# Nanobody variants against a Faecousia RelE/ParE family toxin

Target, a type II toxin-antitoxin system RelE/ParE family toxin from Faecousia: MSTQVVFTGTAKNDLREIAVHLAKRSGSRELAVRFVRELQEQTAILAQFPESGAFPQDRMLKSSGFRFLTHKDYLLFYRYERAEGRVYIMAIFHGRRDYLRVMQQYL

Starting nanobody (VHH): EVQLLESGGGLVQPGGSLRLSCAASGFTVSSNYMSWVRQAPGKGPEWVSGISAGSGSTTYADSVKGRFTISRDNSKNTLYLQMNSLRAEDTAVYYCARLVINGSFDQRALAYRGQGTLVTVSS

The predicted pose of the binder on its target:
């Protein structure tokens, strides 16, 4: 039985903002759409392997059950809810950002 | 009719190399997220590597990074896994898998896989 991967409202908004940013910077809507699809594909492994992501070094995030995937320079933070059979994609952002600032909303 | 046929497994000593093939029919390999999954005796399945539809961006489990390379040949509709510096813990049945992702933001991946090919790494 595969785990369901669900994007939070925050993560959906993150993807939209990433697409807009990349389209502006690259001048290519197609490149932006393709990159967003790649990010979504990376979450596909979590449907079969929800515990494959790395733990953050921050103790509070780790003890709260957060993990993350990396794709190119982006981090995809998630939680695995084993009892629900679900993975919630909580935030997606460029790795140059301070992840503690980004993830503070969940602490 | 979707079919996936893995081949190229065998017995190899530690440090050796093997190249696995997965011949696909009924769909286009380059238009799908494709992956390799392995299952060691008495253990659950483990994701090994994936290649993105279209772009061909590759990803690897930490346990195989730097040793394994996923690739595809679109003219032959075939997925490959080059395995170098093999270790005893790489012993497993290897499956290629097509993941069909249903929905953009509420995903349940449907995996289609073949019968697998056995890789045994033993001294």
């Amino acid at each position: 039985m595969s785990t369901q991967v669900v994007f939070t409202g925050t993560a959906k908004n993150d993807l939209r903002e990433i697409a807009v940013h990349l389209a502006k910077r690259s001048g290519s809507r197609e490149l932006a759409v393709r990159f967003v699809r790649e990010l979504q594909e990376q979450t596909a492994i979590l449907a079969q392997f929800p515990e494959s992501g790395a733990f953050p070094q921050d103790r509070m995030l780790k003890s709260s059950g957060f993990r993350f995937l990396t794709h190119k320079d982006y981090l995809l933070f998630y939680r695995y809810e084993r009892a629900e059979g679900r993975v919630y994609i909580m935030a997606i952002f460029h790795g140059r950002r301070d992840y503690l600032r980004v993830m503070q909303q969940y602490l | 009719e979707v079919q996936l046929l893995e081949s190229g497994g065998g017995l190899v000593q530690p440090g050796g190399s093997l190249r696995l093939s997965c011949a696909a029919s009924g769909f286009t390999v380059s238009s799908n997220y494709m992956s390799w999954v392995r299952q060691a005796p008495g253990k659950g399945p483990e994701w090994v590597s994936g290649i993105s539809a279209g772009s061909g961006s590759t990803t690897y489990a930490d346990s195989v990074k730097g040793r394994f390379t996923i690739s595809r040949d679109n003219s032959k509709n075939t997925l490959y896994l080059q395995m170098n510096s093999l270790r005893a813990e790489d012993t497993a049945v290897y499956y290629c898998a097509r993941l069909v992702i249903n929905g953009s933001f509420d995903q349940r991946a449907l995996a289609y896989r073949g019968q697998g090919t056995l890789v045994t790494v033993s001294s």

The site centred on a target helix running from charged Glu38 and Glu41 to nonpolar Ala44 and Ile45. The binder's CDR2 serines hydrogen-bonded to the glutamates, its Tyr33 and Ile101 lay against the helix, and its framework covered target Phe49. CDR3 paired with the target strand at Val5 and Phe7.

All structures and outcomes here were computed predictions, with no affinity measurements behind them. Numbering is sequential along each chain, not by an antibody scheme.

## Tyr33 to Lys and Ala109 to Leu

This pair impaired predicted binding relative to the start. Tyr33 had rested against target Glu41 and Ile45, while Ala109 grazed target Ser2, Ala44, Ala47 and Gln48. The variant had no reliable pose, so lost ring packing and crowding by leucine both remained possible causes.

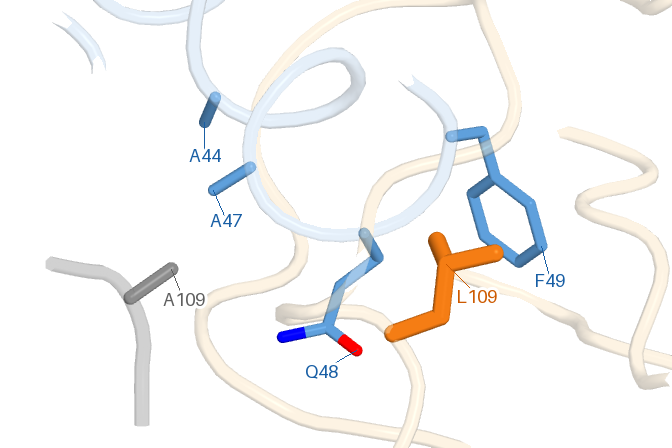
Ala109 to Leu, laid onto the earlier pose near target Ala44, Gln48 and Phe49, with the old side chain gray, the new orange and target residues blue. Here and below, any dashes link polar atoms that lie close in one sampled model; the text follows the consensus of the predictions, so the two can differ.

## Ser52 to Gly and Asp106 to Gly

Predicted affinity decreased, with the start still the reference. Ser52 had hydrogen-bonded to target Glu41, and Asp106 to target Gln4. Glycine cannot supply either side-chain bond and may have loosened the loops, though no dependable pose emerged.

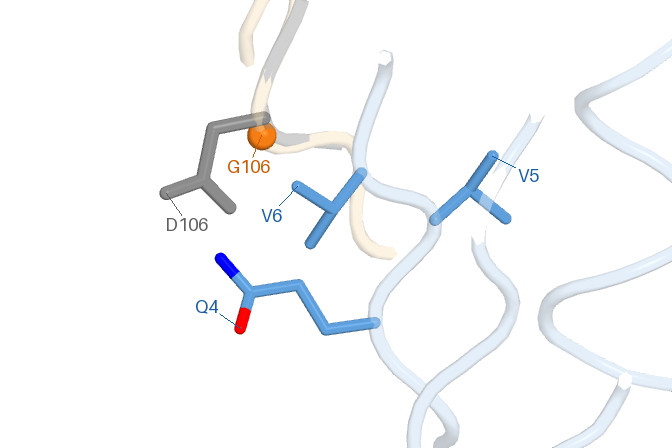
Asp106 to Gly beside target Gln4, Val5 and Val6.

## Gly54 to Ser and Ser104 to Trp

This design looked like a large predicted improvement, and both replacements were carried forward. Ser104 had made a backbone hydrogen bond to target Gln40. Trp104 spread across target Val36, Arg37 and Gln40, while binder Gly103 took over that bond. Ser54 brushed the helix where glycine had made no steady contact. Burial of the broad indole ring plausibly helped, but the two effects were not separated.

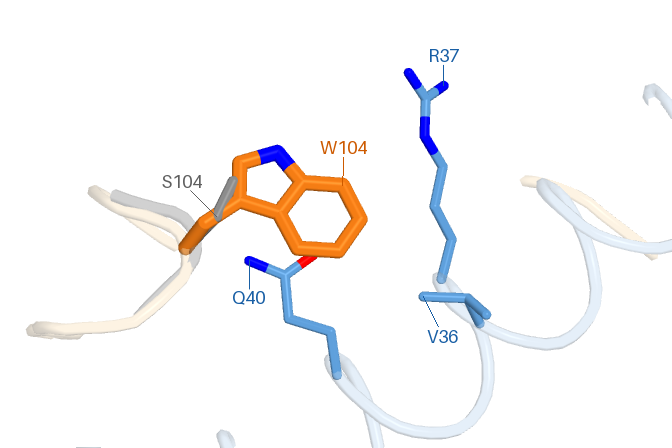
Ser104 to Trp beside target Val36, Arg37 and Gln40.

## Tyr33 to Ser, Ile101 to Arg and Asp106 to His

These replacements sharply impaired modelled binding against the best design so far. Tyr33 and Ile101 had together covered target Glu41, Ala44 and Ile45, and Asp106 had bonded to target Gln4. A small serine and a charged arginine probably suited that partly nonpolar patch poorly, but their placement was uncertain.

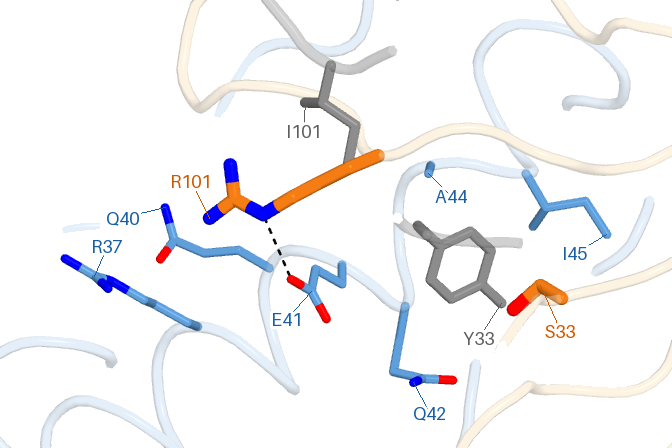
Ile101 to Arg and Tyr33 to Ser near target Glu41, Ala44 and Ile45.

## Trp104 to Ser and Arg108 to Glu

Computed affinity fell far below the best design so far, and the pose was unresolved. Serine removed the ring lying on target Val36, Arg37 and Gln40, while glutamate reversed the charge of a side chain resting on target Gln4. Either could have contributed.

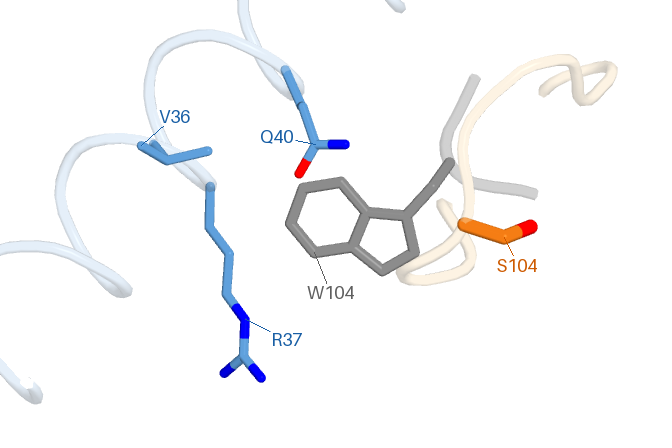
Trp104 to Ser near target Val36, Arg37 and Gln40.

## Ser55 to Gly and Trp104 to Gly

In the predictions, this looked like a long step backward. Ser55 had hydrogen-bonded to target Glu38, and Trp104 had covered target Val36, Arg37 and Gln40. No trustworthy pose emerged, perhaps because two holds on the helix disappeared together.

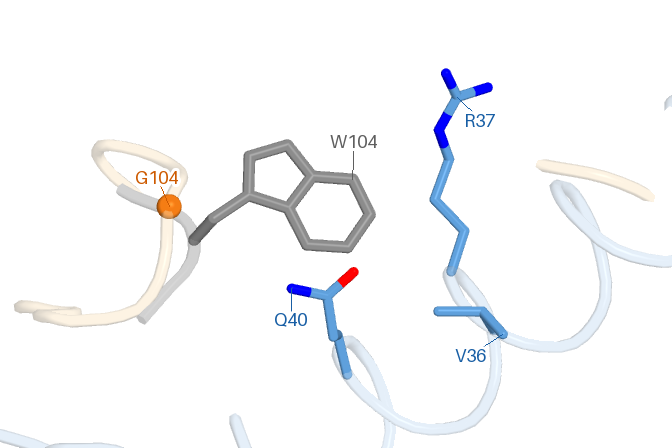
Trp104 to Gly near target Val36, Arg37 and Gln40.

## Ser54 to Met and Ile101 to Ser

The pair greatly weakened predicted binding. Met54 settled against target Arg37, which serine had only brushed. Ile101 had packed against target Glu41 and Ala44, whereas Ser101 scarcely reached the latter. The lost hydrophobic cover seemed to outweigh anything methionine added.

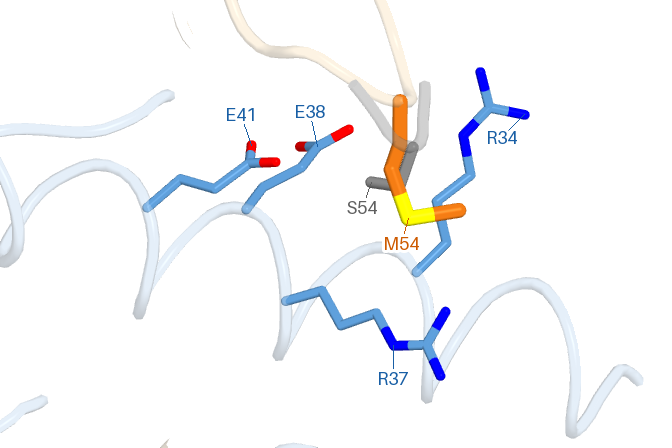
Ser54 to Met among target Arg34, Arg37, Glu38 and Glu41.

## Leu99 to Met and Phe105 to Val

Expected affinity decreased against the best design so far. Methionine shifted position 99's contact from target Ala44 to Ile45. Val105 still met target Phe7 and Lys12 but lost phenylalanine's reach to Leu15 and its backbone bond with Phe7, suggesting that valine was too short. Binder Trp104 also lost its packing against target Arg37.

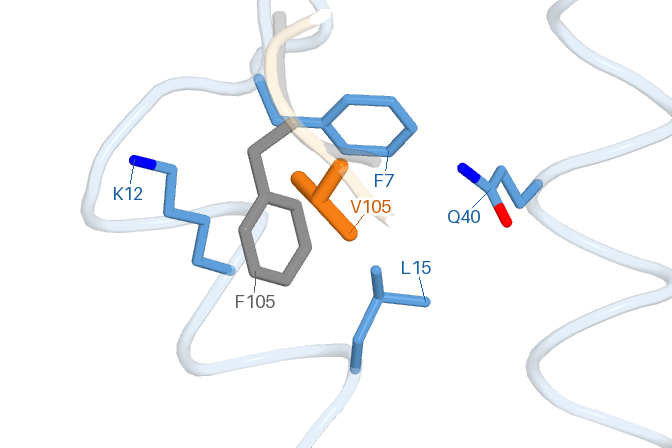
Phe105 to Val beside target Phe7, Lys12 and Leu15.

## Thr59 to Tyr, Asp106 to Asn and Gln107 to Ile

This design looked like a predicted improvement, and all three replacements were carried forward. Tyr59 lay against target Gln42 and His71, which threonine had only grazed. Asn106 gave up the hydrogen bond to target Gln4. Ile107 lost glutamine's bond to target Thr43 but kept the backbone pairing with Val5 and contact with Ala44, a suitable neighbour for a nonpolar side chain. Binder Tyr33 gained a bond to target Gln42. No single replacement could be credited.

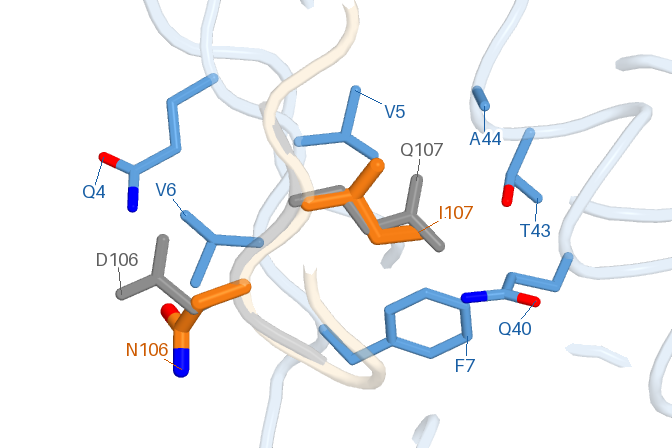
Gln107 to Ile and Asp106 to Asn near target Gln4, Val5, Thr43 and Ala44.

## Ser52 to Asp and Gly103 to Val

These changes severely impaired computed binding relative to the new best design, leaving no credible pose. Aspartate put a negative charge where Ser52 had bonded to target Glu41, probably causing repulsion. Valine may also have strained the loop where Gly103's backbone had bonded to target Gln40.

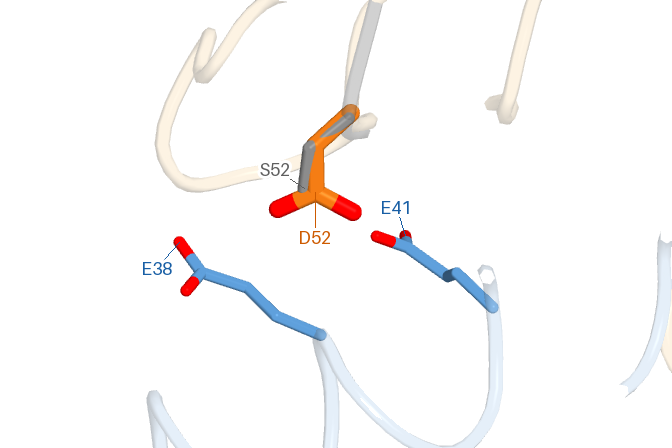
Ser52 to Asp, laid onto the earlier pose beside target Glu38 and Glu41.

## Phe105 to Met and Leu110 to Tyr

Predicted affinity was roughly maintained, and neither replacement was kept. Met105 preserved the backbone bond with target Phe7 and the packing against Phe7, Lys12 and Leu15, suggesting that hydrophobic reach mattered more than aromaticity. Tyr110 leaned on target Ser2, which leucine had only skimmed.

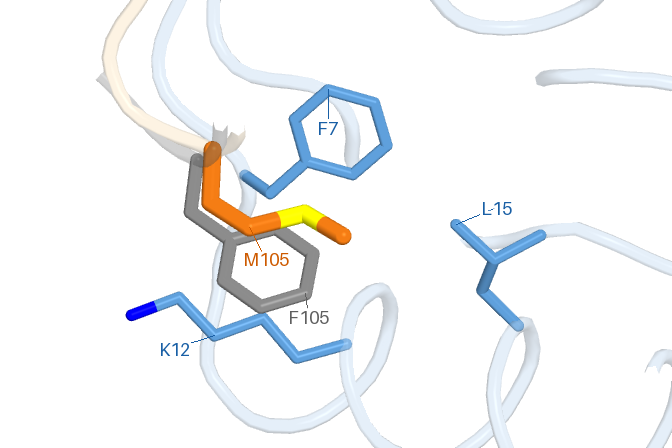
Phe105 to Met beside target Phe7, Lys12 and Leu15.

## Ser52 to Arg, Tyr59 to Pro and Gly103 to Ser

This looked like a major setback for modelled binding. Arg52 lay against target Glu38 instead of bonding to Glu41, and binder Ala53 lost its own bond to that residue. Pro59 gave up tyrosine's contacts with target Gln42 and His71, while Ser103 retained the backbone bond to target Gln40. The damage therefore seemed centred on CDR2, despite arginine's complementary charge.

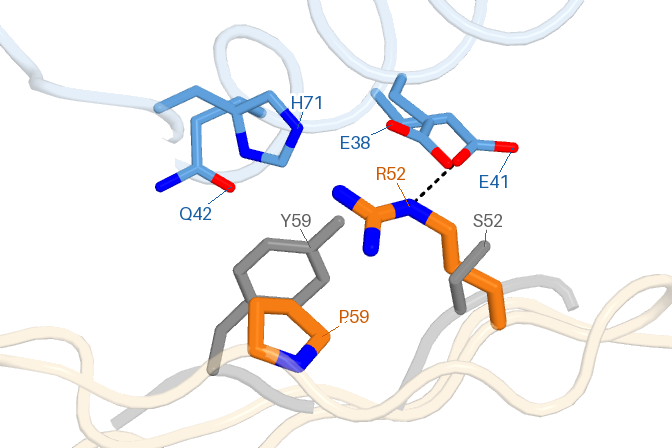
Ser52 to Arg and Tyr59 to Pro near target Glu38, Glu41, Gln42 and His71.

## Tyr33 to His and Asn106 to Gly

The pair strongly impaired predicted binding. Tyr33 had covered target Glu41 and Ile45 and bonded to Gln42, whereas Asn106 only skimmed the target strand. A smaller, more polar ring or a looser CDR3 could have been responsible, but the pose was too uncertain to tell.

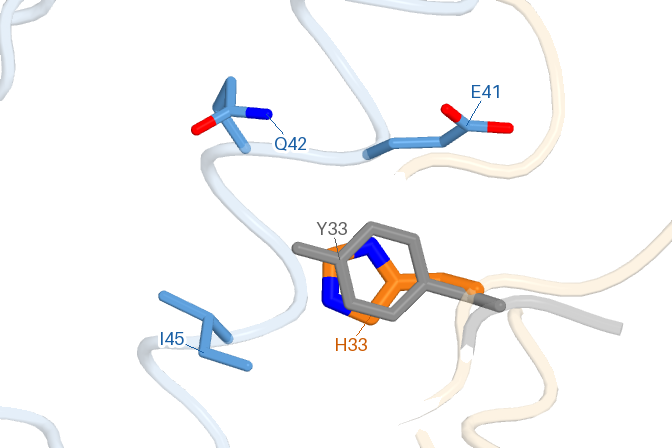
Tyr33 to His beside target Glu41, Gln42 and Ile45.

## Ile101 to Tyr and Ile107 to Arg

Computed affinity dropped steeply from the best design so far. Both isoleucines had pressed against target Ala44, and Ile107 had paired with the backbone of target Val5. The variant could not be placed reliably, possibly because this compact patch could not accommodate the added bulk and charge.

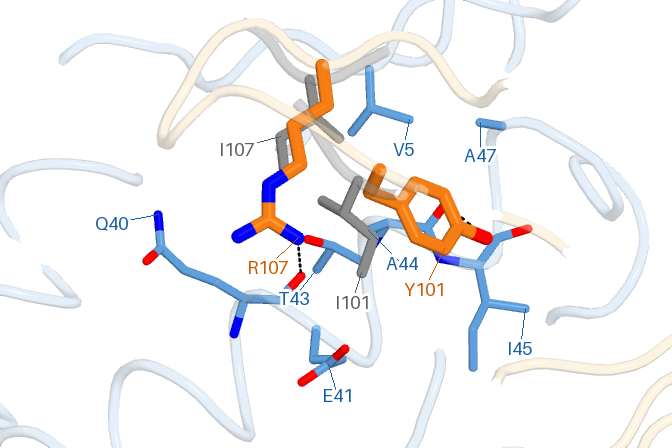
Ile107 to Arg and Ile101 to Tyr around target Val5, Glu41 and Ala44.

## Trp104 to Gly and Asn106 to Ser

This looked like a wash in the predictions and was not carried forward. Tryptophan's packing against target Val36 disappeared, but Gly104 took over binder Gly103's backbone bond to target Gln40, and Ser106 gained a bond to target Gln4. These may have compensated, and tryptophan appeared dispensable in this setting.

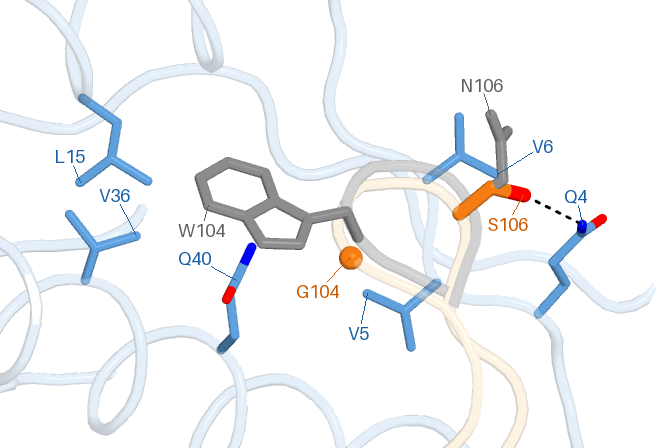
Trp104 to Gly and Asn106 to Ser near target Gln4, Val36 and Gln40.

## Trp104 to Ser and Phe105 to Gly

These replacements greatly impaired expected binding and left the pose undetermined. They removed the rings contacting target Val36 and target Phe7, Lys12 and Leu15. Since the preceding design had tolerated losing tryptophan, emptying position 105 seemed the likelier cause.

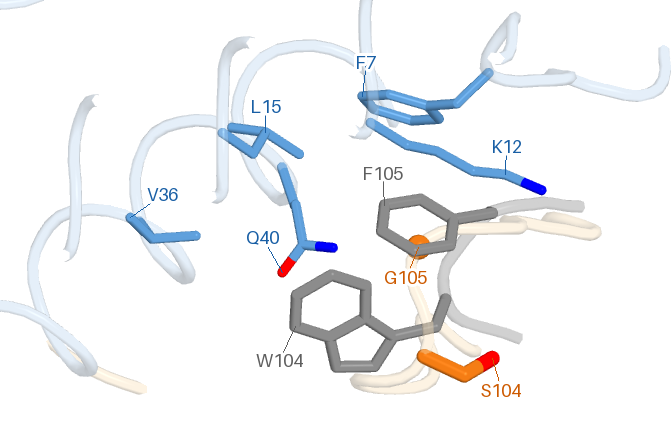
Phe105 to Gly and Trp104 to Ser near target Phe7, Lys12, Leu15 and Val36.

## Tyr33 to Phe and Tyr59 to Thr

Predicted affinity increased over the best design so far, and both replacements were carried forward. Phe33 stayed on target Ile45 but lost tyrosine's contacts with Glu41 and Gln42. The restored Thr59 packed against target Gln42 without His71. Elsewhere, binder Ser57 bonded to target Lys72, and Ile107 gained packing against target Val5 and Gln40. The local losses did not explain the gain, which may have reflected a resettled interface.

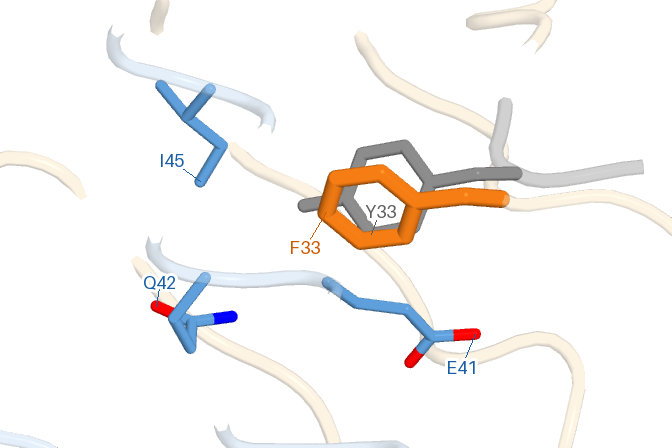
Tyr33 to Phe beside target Glu41, Gln42 and Ile45.

## Phe33 to Tyr and Leu110 to Phe

This design looked about level with the preceding one in computed binding and was not kept. Tyr33 regained target Glu41 alongside Ile45, while Phe110, like leucine, only brushed target Gln48. Either ring therefore seemed acceptable at position 33.

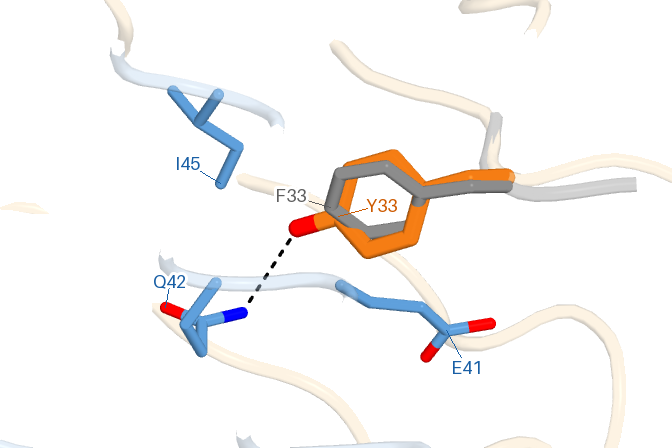
Phe33 to Tyr beside target Glu41, Gln42 and Ile45.

## Ile101 to Lys and Phe105 to Gln

The pair sharply reduced predicted binding, with no reliable pose. Ile101 had covered target Glu41 and Ala44, and Phe105 had rested on target Phe7 and Lys12. Polar side chains probably replaced this hydrophobic packing poorly, even with a glutamate near the lysine.

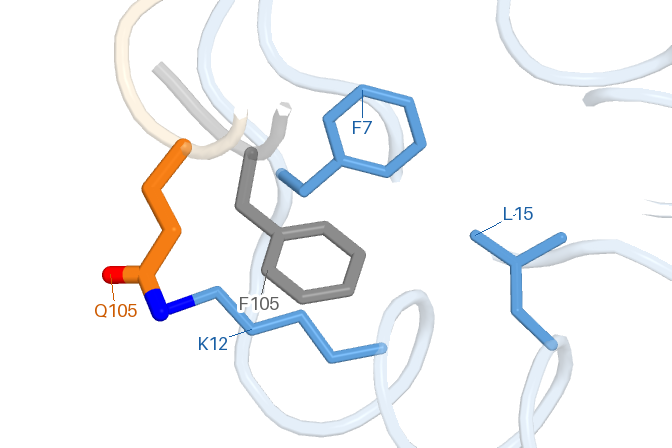
Phe105 to Gln beside target Phe7, Lys12 and Leu15.

## The best design and what the target wanted

The best design overall carried Tyr33 to Phe, Gly54 to Ser, Ser104 to Trp, Asp106 to Asn and Gln107 to Ile. Its predicted binding was far better than the start's, and its interface was modelled with confidence.

Final sequence: EVQLLESGGGLVQPGGSLRLSCAASGFTVSSNFMSWVRQAPGKGPEWVSGISASSGSTTYADSVKGRFTISRDNSKNTLYLQMNSLRAEDTAVYYCARLVINGWFNIRALAYRGQGTLVTVSS

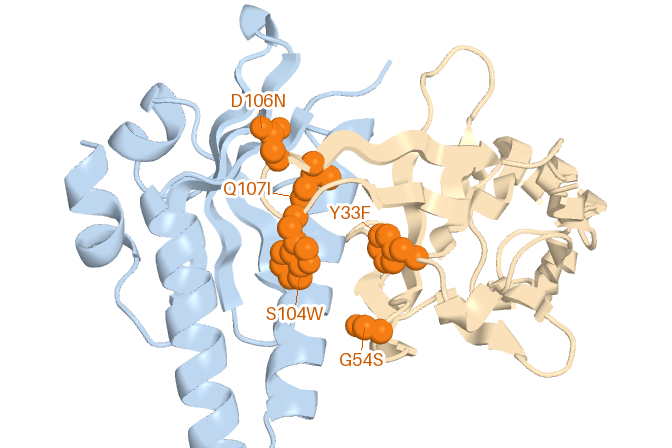
The whole final complex, with the target pale blue, the binder pale orange and side chains differing from the start as orange spheres.

The predictions favored hydrophobic cover over target Ala44, Ile45 and Phe49: phenylalanine or tyrosine at binder position 33 and isoleucine at 101 and 107, alongside the unvaried framework Val37 and Trp47. Facing target Glu38 and Glu41, they favored small hydrogen-bond donors, supplied by binder Ser52, Ser55 and the unvaried Ser57.

In CDR3, they favored backbone pairing from positions 105 and 107 to target Phe7 and Val5, with a long nonpolar side chain, phenylalanine or methionine, at 105. Binder Trp104 suited the surface around target Val36, although glycine served about as well when accompanied by Ser106.

The predictions disfavored designs with charge at binder positions 33, 52, 101 or 107, small or polar substitutes at 33, 101 or 105, or glycine in place of Ser52 or Ser55. Because replacements always came in groups, these preferences remained inferences.